Client: The target is a DUF1353 domain-containing protein, with this sequence: MGKFNGKISAEFTPPKTWELERVLSFQTDDLTADEIKCLKIIGANIVETGRITCKKGMKTDLASVPRIVWNIIAPWDVARAAVIHDHLYATLRNYYNKIVRKMHHGRKSEYKLIWEKARALSDKVFLLGMDASEPSISGWKKKSAYYSVRIFGRWPASSKE

The starting minibinder is: QPFDFDLDDDDVDSEIRNLLIAGKPQEAFSVLMDVFLRRVRAGADPDEEFRKFRRIAERILAQ

Modelled complex:
């Protein structure tokens, strides 16, 4: 079971940007050391104990979560998990654009496989975060949202800046 | 060929199959989710409908 450091606090700036007014972190014991290393490779703010941290001042538009999810779960019920997921997707997007897109001569597929593995782990973290949400989210809602990010996630994880 | 999804709606099964054959898994998933949510809103048991949904979502993901 994972745990957040506390409640989320964020300031909305139109048209769609939220900015964290205090740190948000998520601790999980359900990632192996190799999985944590994979997330570190793409630039995620994660430590060896399995704590992922979003710094004060981080901006997010929650675009990593497909709009179809909001037909299933109210945004306020998954807000913290969604913010952690958006951080991870921002690092995936940065890695894709700075590393994967710039590879030549066949090395691109190697780095794209790392990116795909890290994306799958980021989506696993989204599910783990939903499991730790308060109030609890029903199993079918969490799992439906999980499949949504698995299937739609390549676009937000690789879009140009 | 994934033509037997057992969604109890031949038109929906065909639409999802054709979208997967056309290489459009996002559109196939959107159809699947729409059917699932429509049935739950109409009174179907969400856990039973989710089992059907999950089986097909896994096939879409494997594409």
């Amino acid at each position: 079971m994972g745990k957040f450091n506390g409640k989320i606090s964020a300031e909305f700036t139109p048209p769609k940007t939220w900015e964290l007014e205090r740190v948000l972190s998520f601790q999980t014991d359900d990632l192996t050391a190799d999985e944590i290393k994979c997330l570190k490779i793409i630039g995620a703010n994660i430590v060896e104990t399995g704590r992922i941290t979003c710094k004060k001042g981080m901006k997010t538009d929650l675009a990593s979560v497909p709009r179809i999810v909001w037909n299933i779960i109210a945004p306020w019920d998954v807000a913290r998990a969604a913010v952690i997921h958006d951080h991870l997707y921002a690092t995936l997007r940065n890695y894709y654009n700075k590393i994967v897109r710039k590879m030549h001569h066949g090395r691109k597929s190697e780095y794209k496989l790392i990116w795909e593995k890290a994306r799958a782990l980021s989506d696993k973290v989204f599910l783990l975060g939903m499991d730790a949400s308060e109030p609890s989210i029903s199993g079918w809602k969490k799992k439906s949202a999980y499949y949504s990010v698995r299937i739609f996630g390549r676009w937000p994880a690789s879009s140009k800046e | 060929q994934p033509f037997d999804f057992d969604l109890d709606d031949d038109d929906v099964d065909s639409e999802i199959r054709n979208l997967l054959i056309a290489g459009k898994p996002q559109e196939a998933f959107s159809v699947l989710m729409d059917v699932f949510l429509r049935r739950v809103r109409a009174g179907a048991d969400p856990d039973e409908e989710f089992r059907k949904f999950r089986r097909i979502a896994e096939r879409i993901l494997a594409q």

Consultant: Every structure and binding outcome here is a computed prediction, not a measurement.

Client: The starting design is our reference. Its Phe29, in helix 2, rests against target Tyr147, Ser148, Ile151 and Phe152. Is the Phe29→Met mutant predicted to be the better binder?

Consultant: No, predicted worse, with no reliable placement on the target. A flexible chain probably fills this largely hydrophobic patch less well than a flat ring.

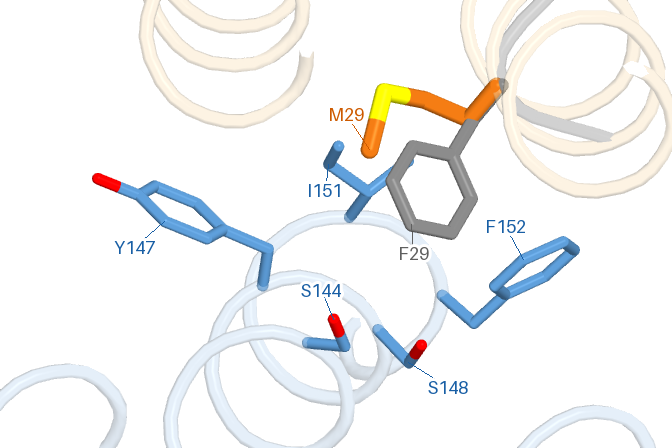
Phe29→Met, with the old side chain gray, the new one orange, and target residues including Tyr147 and Phe152 blue. In every panel, a dashed line is a polar contact in that particular model; the text goes by what most predictions agree on, which may be fewer bonds.

Client: Binder Gln26 touches target Phe152, while Lys24 and Asp34 make no lasting contact. Is Lys24→Asp/Gln26→Asp/Asp34→Ala a stronger binder?

Consultant: No, it is predicted to be weaker, and its pose is uncertain. A charge beside Phe152 may be unwelcome, but the swaps cannot be separated.

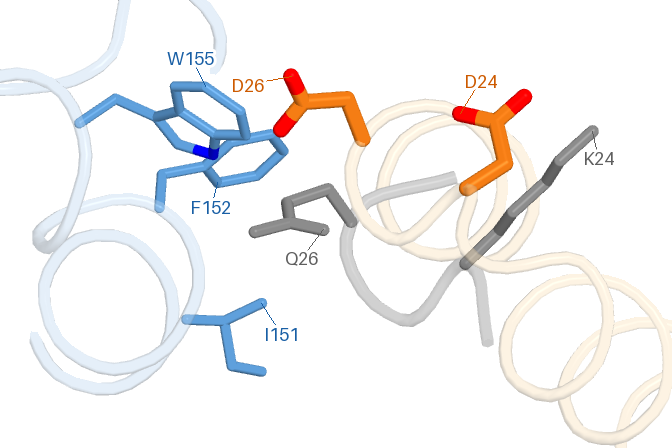
Gln26→Asp and Lys24→Asp, with target Ile151, Phe152 and Trp155.

Client: In helix 3, binder Phe53 meets target Ser144. What does Phe53→Leu do to the strength of the complex?

Consultant: Nothing notable is predicted. Leucine loses that contact, but binder Phe50 reaches target Tyr147, perhaps compensating. The reference stays.

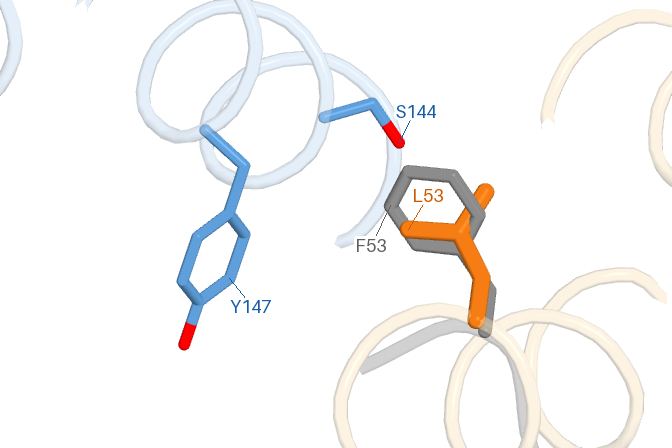
Phe53→Leu, with target Ser144 and Tyr147.

Client: Next door, binder Arg54 lies against target Tyr147. Could Arg54→Glu boost binding?

Consultant: Yes, the predicted boost is large, and this mutant becomes the reference. Glu54 still touches Tyr147, now hydrogen bonds to it, and forms a salt bridge with target Lys143. Binder Gln26 also reaches target Ile151. Replacing a positive charge with a negative one near the lysine likely turns repulsion into attraction.

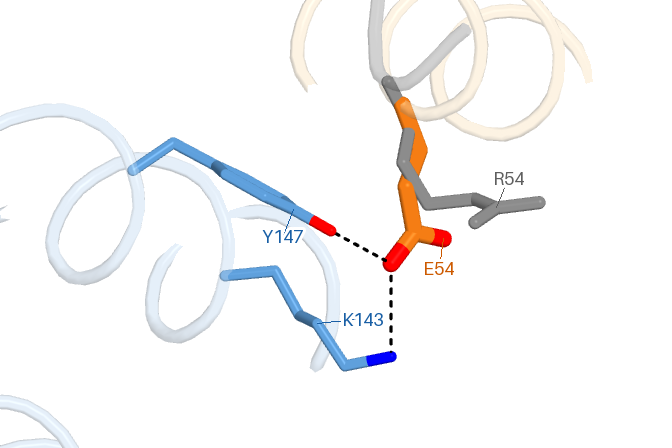
Arg54→Glu, with target Lys143 and Tyr147.

Client: Binder Pro25 grazes target Ile151, Phe29 fills its patch, and Glu54 holds target Lys143 and Tyr147. Does Pro25→Phe/Phe29→Thr/Glu54→Gln leave binding unchanged?

Consultant: No, predicted binding drops sharply, and no dependable pose emerges. Losing the ring at 29 and the charge at 54 could both contribute.

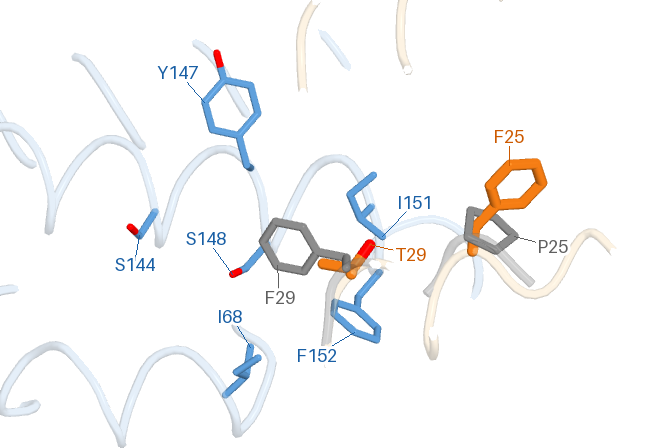
Phe29→Thr and Pro25→Phe, with target Tyr147, Ile151 and Phe152.

Client: Binder Gln26, early in helix 2, touches target Ile151 and Phe152 and hydrogen bonds to the Ile151 backbone. True or false: Gln26→Val no longer binds as well as the reference.

Consultant: True, it is predicted to bind less well. Valine keeps only Phe152, and binder Leu37 leaves target Trp140. The short, nonpolar side chain cannot make that hydrogen bond, a plausible cost.

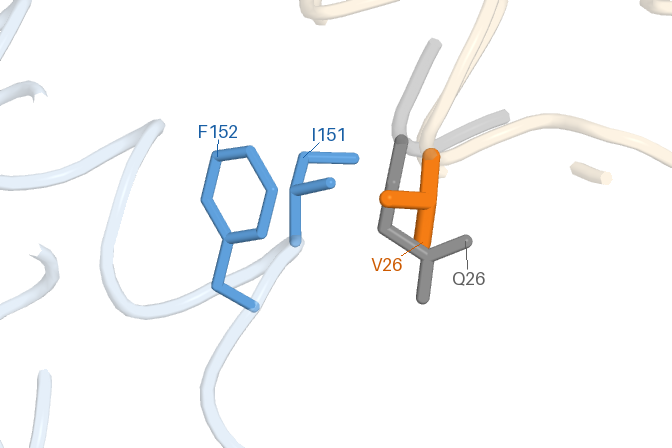
Gln26→Val, with target Ile151 and Phe152.

Client: Binder Phe29 sits by target Tyr147 and Phe152, while Phe36 leans on target Trp140 and Asp47 skims it. Is Phe29→Leu/Phe36→Tyr/Asp47→Asn predicted to be better?

Consultant: No, predicted far worse, without a trustworthy pose. Removing the ring at 29 is a suspect, though this mutant alone cannot assign blame.

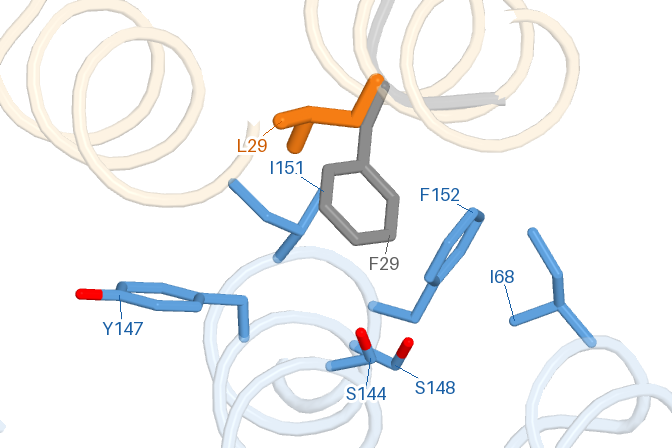
Phe29→Leu, with target Ile68, Tyr147 and Phe152.

Client: With binder Phe29 touching target Tyr147, Ser148, Ile151 and Phe152, is Phe29→Trp a stronger binder?

Consultant: No, it is expected to bind about as well. Tryptophan keeps those partners and adds a hydrogen bond to Ser148, suggesting that the aromatic face matters more than the extra bond. The reference keeps Phe29.

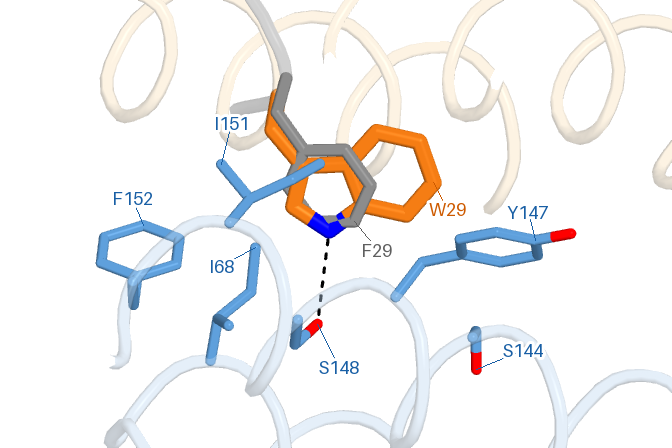
Phe29→Trp, with target Tyr147, Ser148, Ile151 and Phe152.

Client: Binder Phe36 touches target Trp140, while Glu15 in helix 1 and Val40 in helix 2 have no regular target partner. What does Glu15→Ala/Phe36→Gln/Val40→Ile do to the complex?

Consultant: It strengthens it in the prediction, and all these swaps enter the reference. Gln36 stays on Trp140 and hydrogen bonds to target Ser144, Ile40 reaches Trp140, and Ala15 remains uninvolved. The added bond and packing may outweigh the losses, which include the Glu54 salt bridge, but no single swap can take credit.

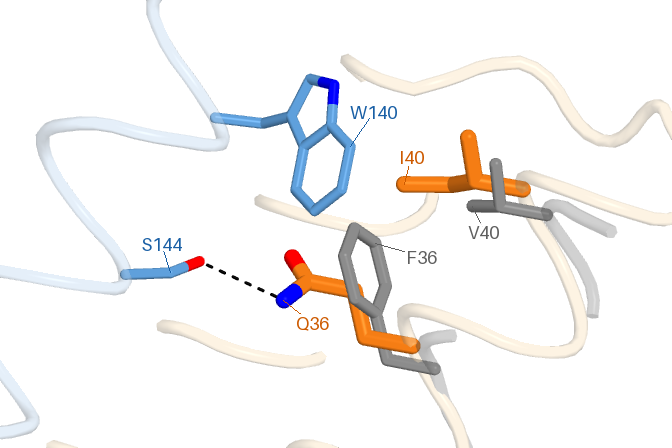
Phe36→Gln and Val40→Ile, with target Trp140 and Ser144.

Client: Binder Phe29 now touches target Ile68 as well as its earlier partners. Could Phe29→Leu alone boost binding?

Consultant: No, it greatly reduces predicted binding and leaves the pose unresolved. Together with methionine and tryptophan, this suggests that being hydrophobic is not enough here, and a broad ring is needed.

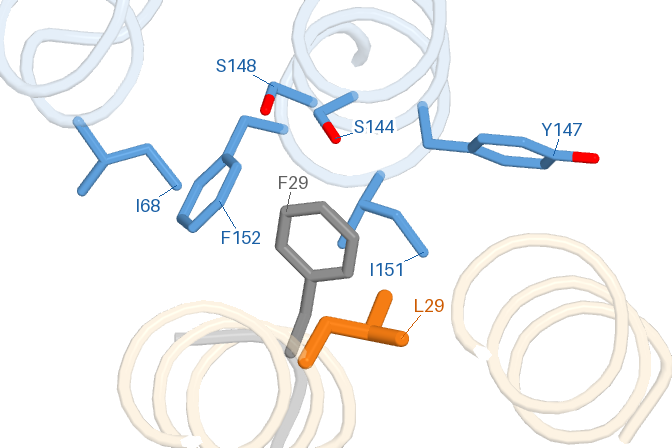
Phe29→Leu, with target Ile68, Tyr147, Ile151 and Phe152.

Client: Binder Leu37 meets target Asn71 and Ile72, Phe50 meets target Trp140 and Lys143, and Phe53 meets target Ser144 and Tyr147. Does Leu37→Phe/Phe50→Trp/Phe53→Thr leave binding unchanged?

Consultant: No, computed binding falls steeply. The larger rings find new partners, but Thr53 disengages, and binder Phe29, Met33 and Gln36 lose some packing. The redistributed bulk may unseat the helices.

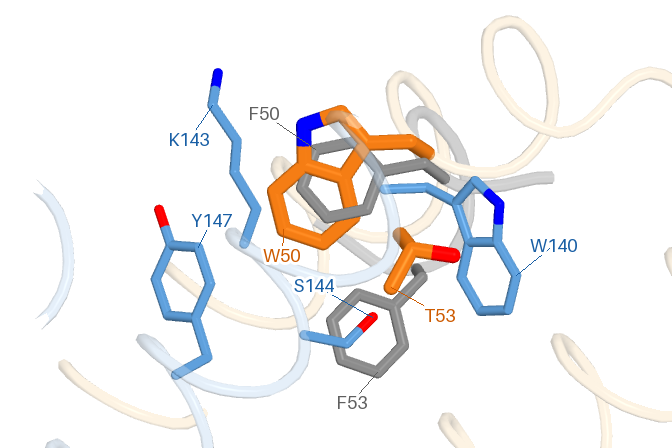
Phe50→Trp and Phe53→Thr, with target Trp140, Lys143, Ser144 and Tyr147.

Client: Binder Val12 has no stable target contact, Gln36 engages target Trp140 and Ser144, and Leu37 touches target Asn71 and Ile72. True or false: Val12→Phe/Gln36→Tyr/Leu37→Phe falls short of the reference.

Consultant: True, by a wide predicted margin, although the Glu54 salt bridge returns. Tyr36 keeps Trp140 but lacks the Ser144 hydrogen bond, Phe37 only brushes Asn71, and Phe12 stays off the target. The rings at 36 and 37 may fit poorly together.

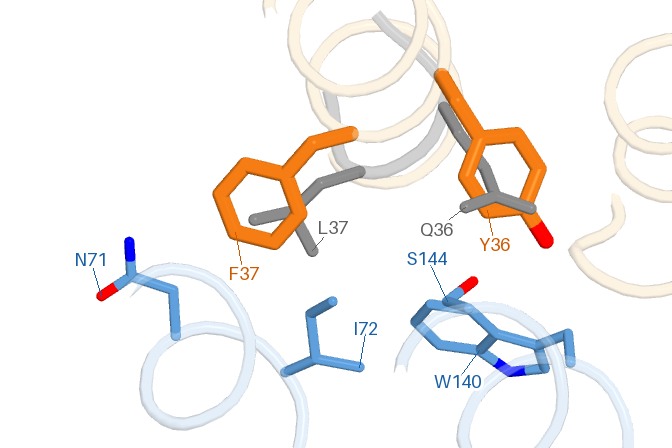
Leu37→Phe and Gln36→Tyr, with target Asn71, Ile72, Trp140 and Ser144.

Client: Binder Phe50, in helix 3, lies against target Trp140 and Lys143. Is Phe50→Ser predicted to be the better binder?

Consultant: Yes, predicted better, making it the reference. Serine keeps Trp140 and releases Lys143, which regains its salt bridge with binder Glu54. Binder Leu37 also returns to Trp140. A small side chain probably gives the charged pair more room.

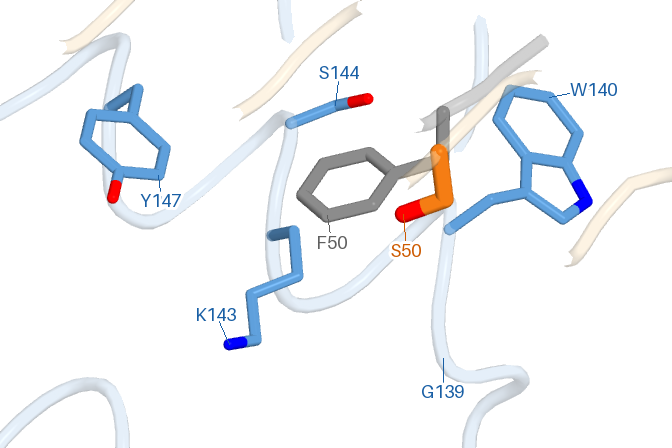
Phe50→Ser, with target Trp140, Lys143 and Tyr147.

Client: Binder Leu37 touches target Ile72 and Trp140, Ile40 shares that tryptophan, and Ala57 faces target Tyr147. Is Leu37→Ser/Ile40→Phe/Ala57→Asp stronger?

Consultant: No, it is predicted to be much weaker, with no settled pose. Lost hydrophobic packing or a charge pressed against Tyr147 could be responsible.

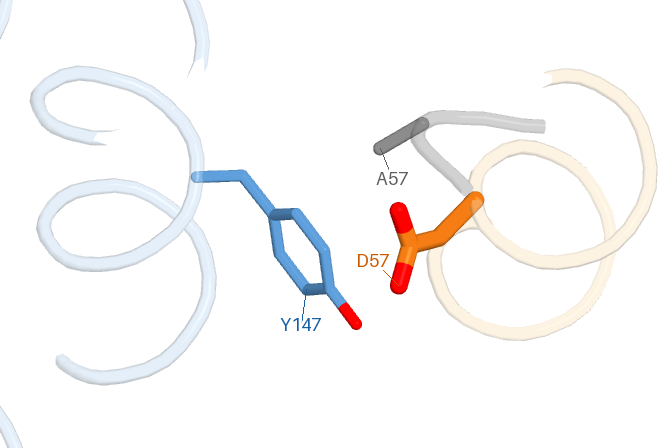
Ala57→Asp, with target Tyr147.

Client: Binder Phe53 rests on target Ser144 and Tyr147. What does Phe53→Tyr do to the strength of the complex?

Consultant: It weakens it greatly in the prediction. Tyr53 holds neither contact, perhaps because its hydroxyl has no room or bonding partner. The smaller, nonpolar leucine is tolerated, though in an earlier reference.

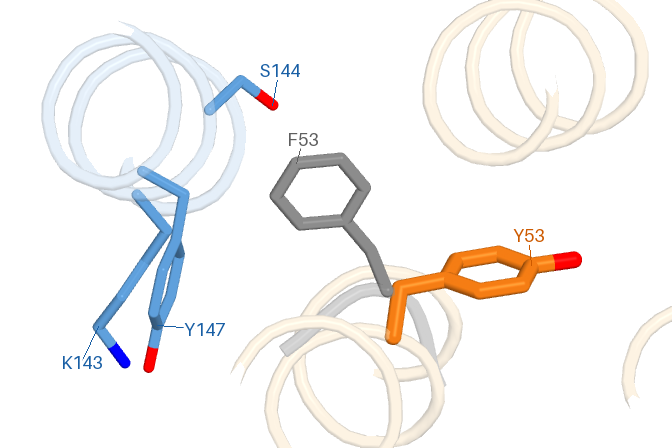
Phe53→Tyr, with target Lys143, Ser144 and Tyr147.

Client: Binder Ser50 touches target Trp140. Could Ser50→Tyr boost binding?

Consultant: No, it is expected to reduce it. Tyrosine contacts Trp140 and target Lys143, while binder Glu54 loses its salt bridge and Leu37 leaves Trp140. This supports the idea that a ring here competes for the lysine.

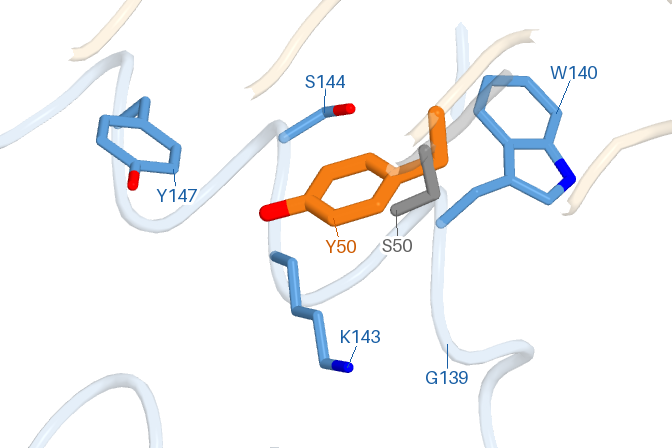
Ser50→Tyr, with target Trp140, Lys143 and Tyr147.

Client: Binder Ser30 just reaches target Phe152, and Ile40 and Ser50 touch target Trp140. Does Ser30→Gly/Ile40→Gly/Ser50→Glu leave binding unchanged?

Consultant: No, modelled binding goes far down. Glu50 touches target Gly139 and forms a salt bridge with target Lys143, but neither glycine engages the target, and binder Gln36 loses its hydrogen bond. Glycines remove packing and may destabilize helix 2, so the effect of Glu50 alone is unknown.

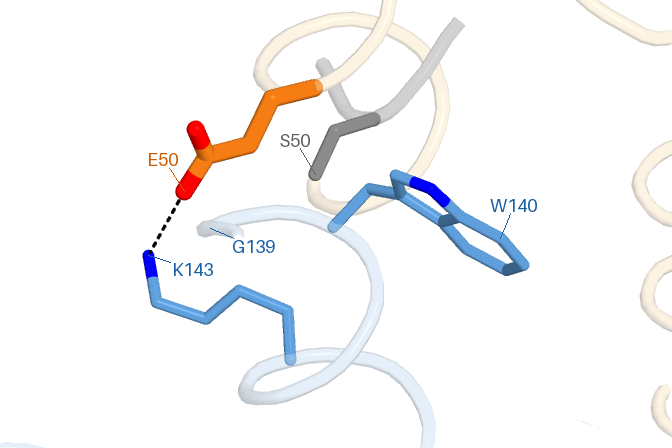
Ser50→Glu, with target Gly139, Trp140 and Lys143.

Client: Binder Pro46, at the start of helix 3, touches target Trp140. True or false: Pro46→Glu no longer binds as well as the reference.

Consultant: False, predicted binding is about level, and the reference stays. Glutamate also touches Trp140, so this position seems tolerant.

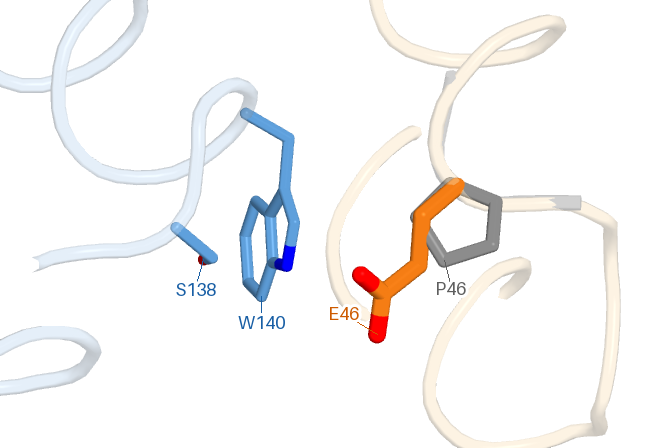
Pro46→Glu, with target Ser138 and Trp140.

Client: Which design is best overall?

Consultant: The one carrying Glu15→Ala/Phe36→Gln/Val40→Ile/Phe50→Ser/Arg54→Glu. It is predicted to bind far better than the start, with a confidently modelled interface. Its sequence is: QPFDFDLDDDDVDSAIRNLLIAGKPQEAFSVLMDVQLRRIRAGADPDEESRKFERIAERILAQ

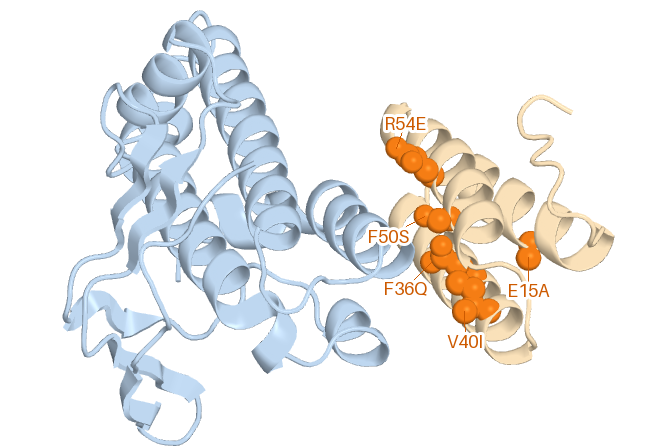
The final complex, with the target pale blue, the binder pale orange and the changed side chains as orange spheres.

Client: What does this target want from a binder?

Consultant: The predictions favor binder helices 2 and 3 covering the target's helical face from Trp140 to Phe152, along with Ile68 and Ile72. At binder position 29 they favor an aromatic anchor, phenylalanine or tryptophan. Nonpolar packing extends from it, with binder Leu37 and Ile40 on target Trp140, Phe53 and Ala57 on target Tyr147, and the unvaried Ile60 and Leu61 on target Ile151.

They also favor polar side chains with specific partners: glutamate at 54 for target Lys143 and Tyr147, glutamine at 26 beside target Ile151, and probably glutamine at 36 for target Ser144. At 50, a small serine fares better than a ring.

They argue against nonaromatic residues at 29, tyrosine at 53, bulk at 50 and arginine at 54. Combined swaps also cast doubt on glycines in helix 2, phenylalanine at 37 and aspartate at 57.